Researcher: The target is the bacterial endoribonuclease VapD: MAAAGLKGELAMAKYAIAFDLDTDTLSKTYTGNSHTNAYTDIKNTLEKYGFIRQQGSVYFGNETVDAVKTVMAARKLASKYEWFEPSVRDIRMLRIEDDNDLMVAFRDDD

The starting design is an 80-residue minibinder: MSRRFLEKFKAMVLKVGEDTWFVIVFDKNGRTYFLEYDEDTGELRNSSRRKDISRELEEFIEFLREALARFVRKRRRLRQ

Computed backbone of the complex, before any changes:
Amino acid sequence: MAAAGLKGELAMAKYAIAFDLDTDTLSKTYTGNSHTNAYTDIKNTLEKYGFIRQQGSVYFGNETVDAVKTVMAARKLASKYEWFEPSVRDIRMLRIEDDNDLMVAFRDDD
Amino acid sequence: MSRRFLEKFKAMVLKVGEDTWFVIVFDKNGRTYFLEYDEDTGELRNSSRRKDISRELEEFIEFLREALARFVRKRRRLRQ
Repeated sequence: MAAAGLKGELAMAKYAIAFDLDTDTLSKTYTGNSHTNAYTDIKNTLEKYGFIRQQGSVYFGNETVDAVKTVMAARKLASKYEWFEPSVRDIRMLRIEDDNDLMVAFRDDD
Repeated sequence: MSRRFLEKFKAMVLKVGEDTWFVIVFDKNGRTYFLEYDEDTGELRNSSRRKDISRELEEFIEFLREALARFVRKRRRLRQ
């Protein structure tokens, strides 16, 4: 086991889903007590397709995720949750070629 | 304090093509903006469906463009 290197191994992600929800529409269409639970519903569904939340509304697929599985995950969200399609303003499938730690560039901005 | 970018914005940067980076910006209200950076031209353009971009966000985007330009130069030097 290479325990010390596990954090950097997310560089192997091949696909990501990123989305932008219209919170006004979401608050009007979501059937639960609080529309913030919609983000939990999305997380639970995407995780079943091998996606892991990175930040906000961005999810990276694990090594098993290809383009077809990514599309199927988006379709599942739309079919499972009647509030998803009307609330999503923008959704992107991204094929990742390389990820490098950009934090070095941000730290040099002093 | 209202001008500190890190209190108002977060960003993720992903290389999605040979010379192209995809940039995702989040504001404090949960809005998400999508931008594309071209290594060859040095341009960071807004490809988001959100049309209204505040002055603060414009300033943050320029900050990101400058940071990306520096990072790309460093990355290319290390790859020689």

Where do they meet?

Modeller: The binder's sheet lies against the target's strands, covering V58, F60 and L94 and reaching D20 and R92. The binder's helix rests beside the target's helical residues L102, A105 and F106. Every structure and binding effect here is computed, not measured.

Researcher: With that design as the baseline, what do the binder replacements V16D and F71S do?

Modeller: The variant scores below the baseline and is dropped. Binder V16 only grazes target L94, R95 and E97, while F71, on the helix, rests against target N100, L102 and A105. Both replacements make a hydrophobic position polar, but the variant cannot be placed reliably on the target, so there are no new contacts to interpret.

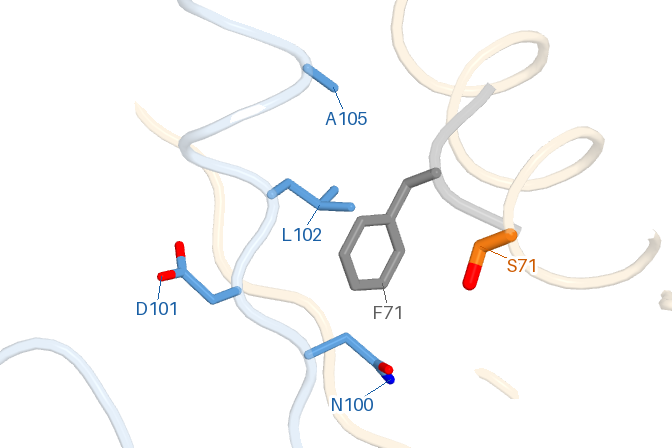
F71S is shown near target N100, D101, L102 and A105, with the old side chain gray, the new one orange and target residues blue. These views use one predicted model apiece and draw its polar contacts as dashes; the text goes by what most predictions agree on, which may be fewer bonds.

Researcher: What about F34L, A67I and F71W?

Modeller: Predicted affinity falls, so the baseline stands. In the binder's third strand, F34 covers target A18, F19, D90 and R92, whereas leucine reaches only D90 and R92. On the helix, I67 adds target A105, but W71 loses L102 and A105. The lost packing may outweigh a new salt bridge from binder R49 to target D90.

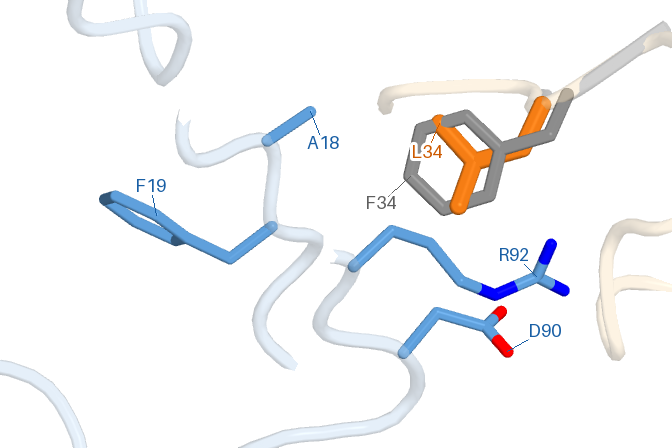
F34L is shown with target A18, F19, D90 and R92.

Researcher: And L35F alone?

Modeller: Predicted binding is essentially unchanged, and leucine stays. Neither side chain at this third-strand position makes lasting contact with the target. Neighbours in a strand usually point opposite ways, which would explain why binder F34 meets the target and position 35 does not.

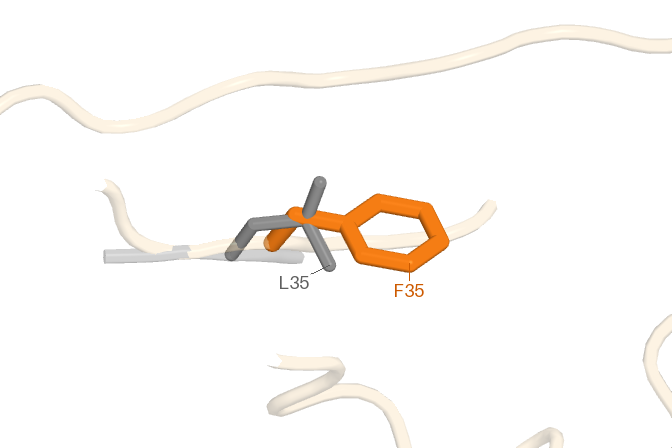
L35F is shown, with no target residue near enough to draw.

Researcher: How do E7R, W21L and S47V fare?

Modeller: They score about level with the baseline and are not adopted. Binder loop position 7 stays clear of the target, and replacing W21 in the second strand removes only a glancing contact with target N100. Loop residue 47 hydrogen-bonds to target R92 through its backbone, which valine can do as well as serine.

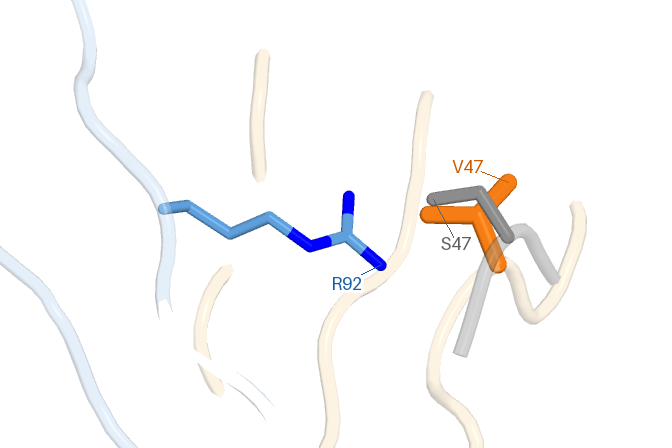
S47V is shown beside target R92.

Researcher: What does L6R do?

Modeller: It leaves predicted affinity about where it was, and the baseline is unchanged. The leucine in this binder loop has no stable partner on the target, and arginine merely brushes target M103.

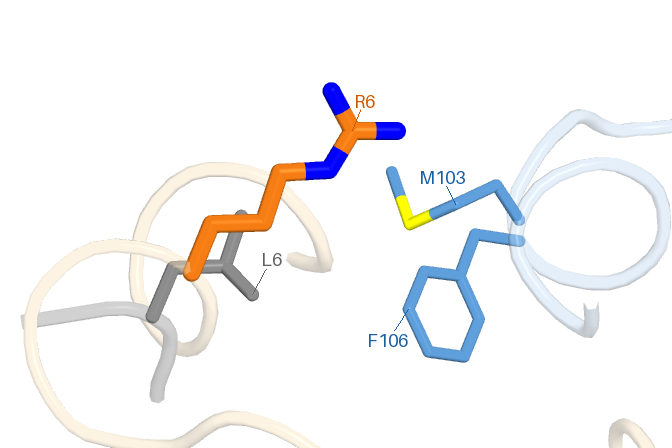
L6R is shown near target M103 and F106.

Researcher: And L6R together with A11P?

Modeller: The modelled interface improves, and this becomes the baseline. Binder A11 only skims target Q55, but proline at that loop position settles against target M103 and F106. Binder V13 also gains target F106, and F26 gains G56. Since R6 makes no lasting contact and was neutral alone, proline is the likely contributor. Its ring offers nonpolar surface to a hydrophobic patch and may stiffen the loop.

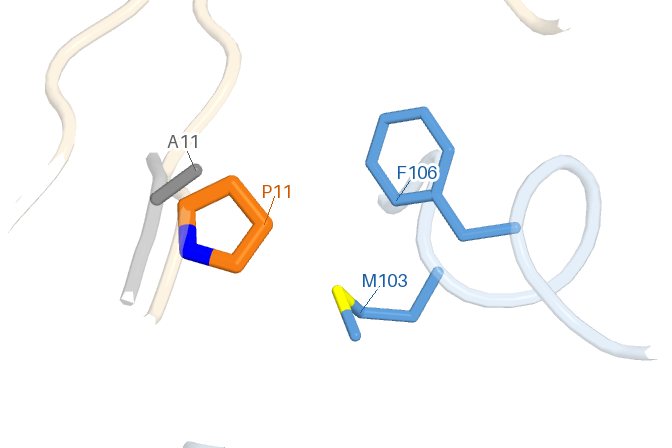
A11P is shown with target M103 and F106.

Researcher: What happens with L14N and K15Q?

Modeller: This variant is predicted to bind far more weakly and is discarded. In the binder's first strand, L14 lies against target F60 and I96, while asparagine retains only I96. Q15 still pairs its backbone with target E97, and now D98, but loses lysine's packing against D98. Binder V13 also leaves target F106. A polar amide probably suits the hydrophobic patch poorly, though the two replacements are not separated.

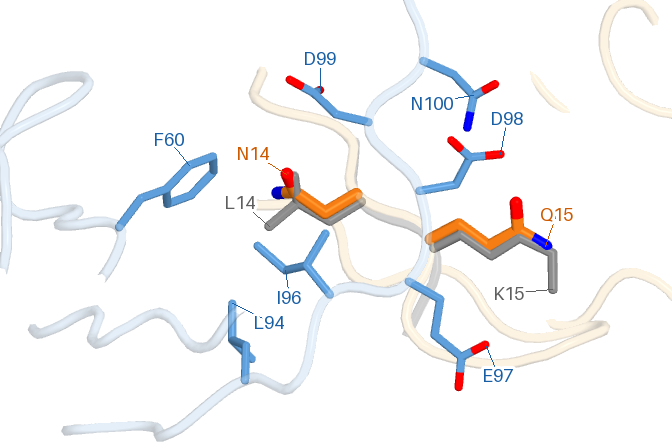
K15Q and L14N are shown with target F60, L94, I96 and E97 through N100.

Researcher: What about M12I, G42A and S47V?

Modeller: Predicted affinity rises, and all three are carried forward. In the first strand, I12 covers target Q55 and V58 as methionine did. A42, in the fourth strand, is off the interface, and V47 keeps the backbone bond to target R92 while losing serine's side-chain bond. Binder K10 gains a backbone hydrogen bond to target Q55, and F26 loses G56. Isoleucine's preference for strands may help, but no single replacement can take the credit.

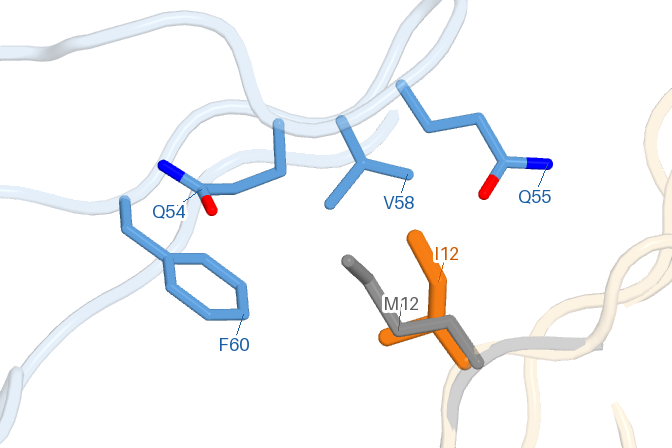
M12I is shown with target Q54, Q55, V58 and F60.

Researcher: How does F71A fare on its own?

Modeller: It is predicted to strengthen binding and joins the baseline. Phenylalanine touches target L102 and A105, yet the much smaller alanine touches those and F106 too. Elsewhere, binder K15 gains packing and a backbone hydrogen bond with target N100, and R50 bonds to the backbone of target L21. My inference is that removing the ring lets the helix seat more closely.

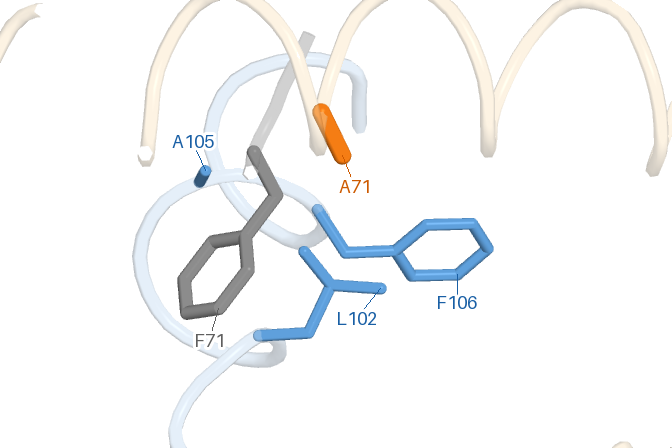
F71A is shown with target L102, A105 and F106.

Researcher: And R49N with R75E?

Modeller: The modelled interface deteriorates, so both arginines stay. In its loop, N49 still hydrogen-bonds to target R89 and D90 but lacks arginine's packing against them. On the helix, R75 forms a salt bridge with target D99, bonds to its backbone and leans on L102, whereas glutamate hardly reaches D99. Binder R79 loses its bridge to D99 as well. Repulsion from this acidic loop plausibly contributes.

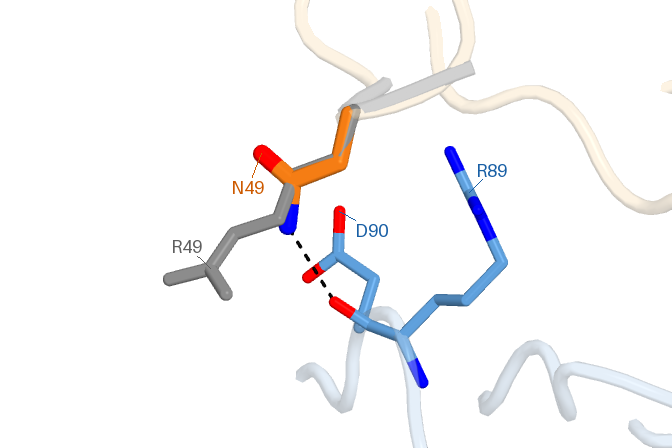
R49N is shown beside target R89 and D90.

Researcher: What do I12L and A67M do?

Modeller: They score below the baseline and are left out. Binder L12 keeps target V58 and adds F60, and M67 meets target F106 just as alanine does, so the local contacts do not explain the result. Further away, binder K10 loses packing with target Q55, K15 its bond to N100, and V72 its contact with L102, which suggests a shifted fit.

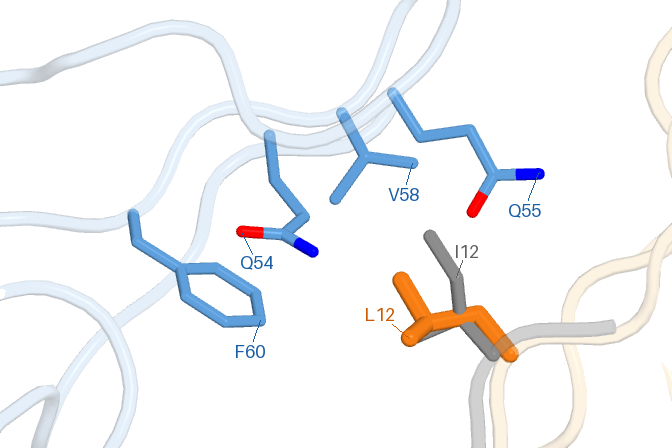
I12L is shown with target Q54, Q55, V58 and F60.

Researcher: What about F34H and K74R?

Modeller: Predicted affinity falls sharply, and neither is kept. H34 still meets target A18, F19 and D90, and hydrogen-bonds to D90, but loses R92. Nearby, binder T32 loses its backbone bond to target D20. On the helix, K74's salt bridge with target D108 gives way to an arginine near the like-charged target R107, and binder V72 and R75 come off L102. Either the more polar ring or the charge repulsion could be responsible, or both.

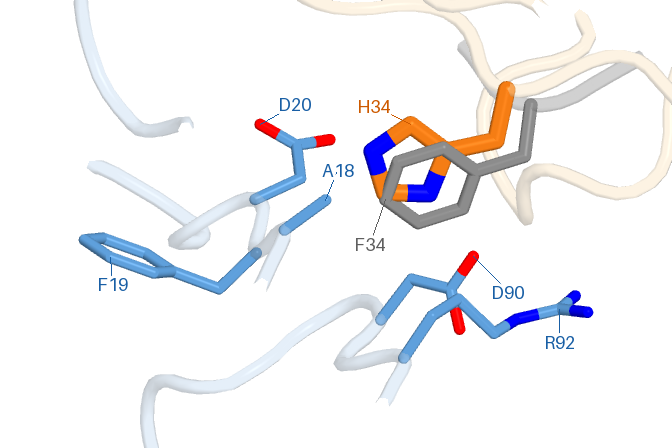
F34H is shown with target A18, F19, D20, D90 and R92.

Researcher: And V16I?

Modeller: The modelled interface is about as good as before, so valine remains. Both side chains sit at the margin, lightly touching target R95 and E97, and the added carbon finds no new partner.

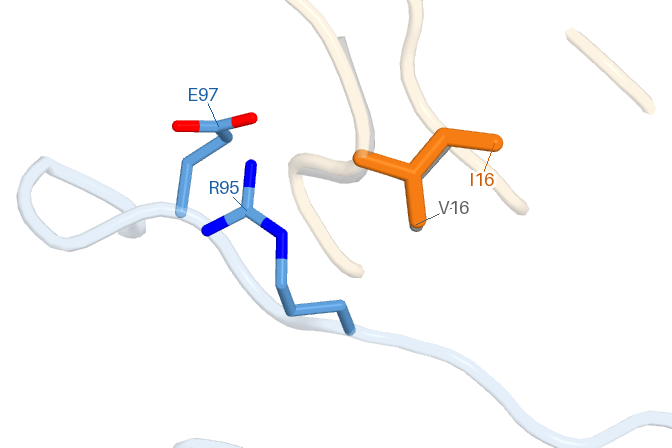
V16I is shown near target R95 and E97.

Researcher: How do K15D, F26S and R50Q fare?

Modeller: Together they are predicted to weaken binding, and the baseline holds. D15 preserves the backbone pairing with target E97 but loses lysine's salt bridge to D99 and its contacts with N100. In the second strand, S26 trades packing against target Q55 and V58 for a hydrogen bond to Q55. Q50 removes a like charge near target R89, but also the loop's salt bridge to D20. Losing partners for the target's aspartates is one plausible cost.

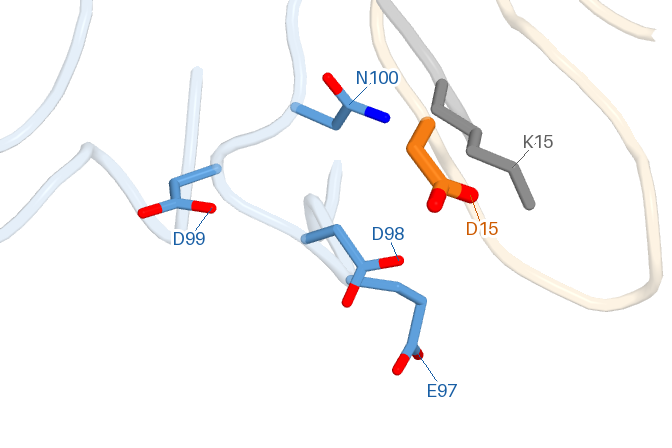
K15D is shown with target E97, D98, D99 and N100.

Researcher: What does A71I do?

Modeller: The variant is predicted to bind more weakly, so alanine stays. Isoleucine keeps target A105 and F106 but loses L102. Binder V72 also loses L102, and R79 its salt bridge to target D99. As both side chains are nonpolar, size or branching is the likely problem, perhaps nudging the helix away.

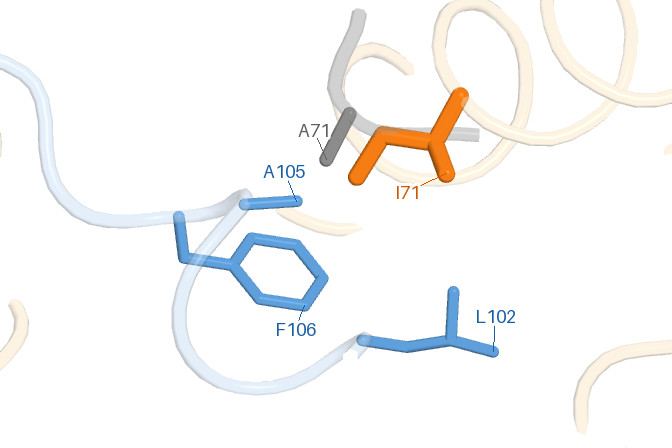
A71I is shown with target L102, A105 and F106.

Researcher: And K8L with F26I?

Modeller: This variant scores above the baseline and replaces it. Binder loop position 8 has no lasting target contact either way. I26 keeps target Q55 but gives up V58. Binder T32 gains packing against target F19, while K10 loses its packing with Q55 and V72 with L102. These contacts do not clearly account for the gain or show which replacement supplies it.

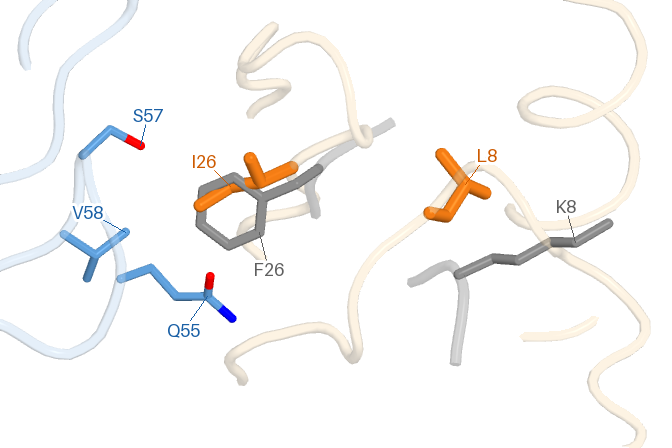
F26I and K8L are shown with target Q55, S57 and V58.

Researcher: What happens with F9W and F22W?

Modeller: Predicted affinity falls, and both phenylalanines are retained. The larger rings find no new partners: loop residue 9 still grazes target Q55, and second-strand residue 22 still lies against R92 and L94. Binder V13 gains target F106, but F34 loses F19, R49 its packing with R89, and A71 loses F106. The added bulk may disturb the fit elsewhere.

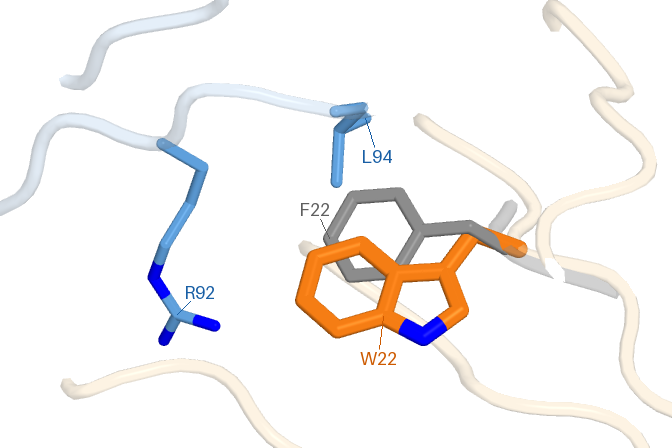
F22W is shown with target R92 and L94.

Researcher: What about A71F, R73E and R79E?

Modeller: The modelled interface deteriorates, and these helix replacements are dropped. F71 keeps target L102 and adds N100 and A105, but loses F106. Position 73 stays off the target, while E79 forfeits arginine's salt bridges to target D99 and D101. Binder K15 shifts toward target D98 and loses its bridge to D99. This fits a preference for alanine at 71 and positive charge near the acidic loop, though the effects are mixed together.

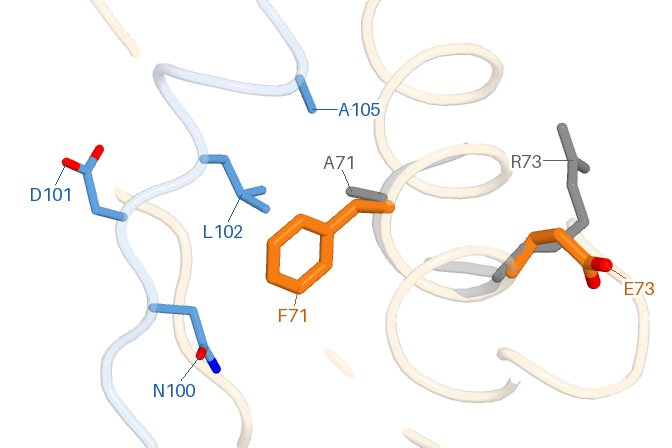
A71F and R73E are shown with target N100, D101, L102 and A105, with the old binder laid onto the new pose.

Researcher: Which design is best overall?

Modeller: The one carrying L6R, K8L, A11P, M12I, F26I, G42A, S47V and F71A: MSRRFRELFKPIVLKVGEDTWFVIVIDKNGRTYFLEYDEDTAELRNVSRRKDISRELEEFIEFLREALARAVRKRRRLRQ

It is predicted to bind far more tightly than the starting design, and its interface is modelled with confidence.

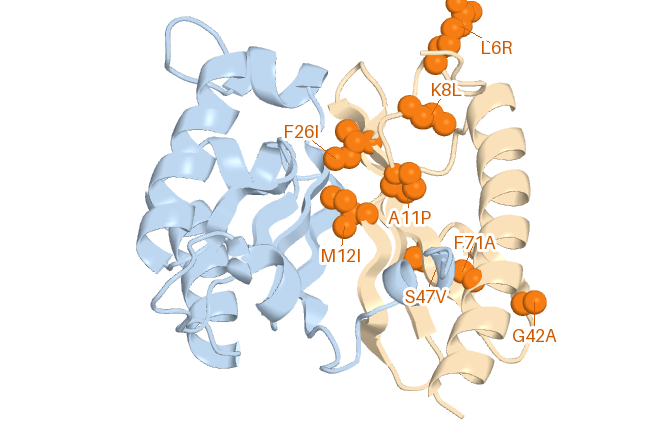
The whole final complex is shown with the target pale blue, the binder pale orange and side chains that differ from the start as orange spheres.

Researcher: So what does this target want from a binder?

Modeller: The predictions favor a nonpolar sheet face. Binder I12, L14 and I24 cover the target's V58, F60 and I96 patch, F22 meets R92 and L94, and F34 spans A18, F19, D90 and R92. Backbone hydrogen bonds from binder positions 15, 32 and 47 reach target E97, D20 and R92. Toward the target's helix, the predictions favor alanine at binder position 71 and probably proline at 11.

They also favor long, positive side chains facing the target's acids: binder K15, R75 and R79 around D99 and D101, and R50 at D20.

The clearest thing to avoid is bulk at binder position 71. With less certainty, because the replacements came in groups, the predictions also argue against acids at 15, 75 or 79, polar residues at 14 or 26, tryptophan at 22, and giving up F34 or K74.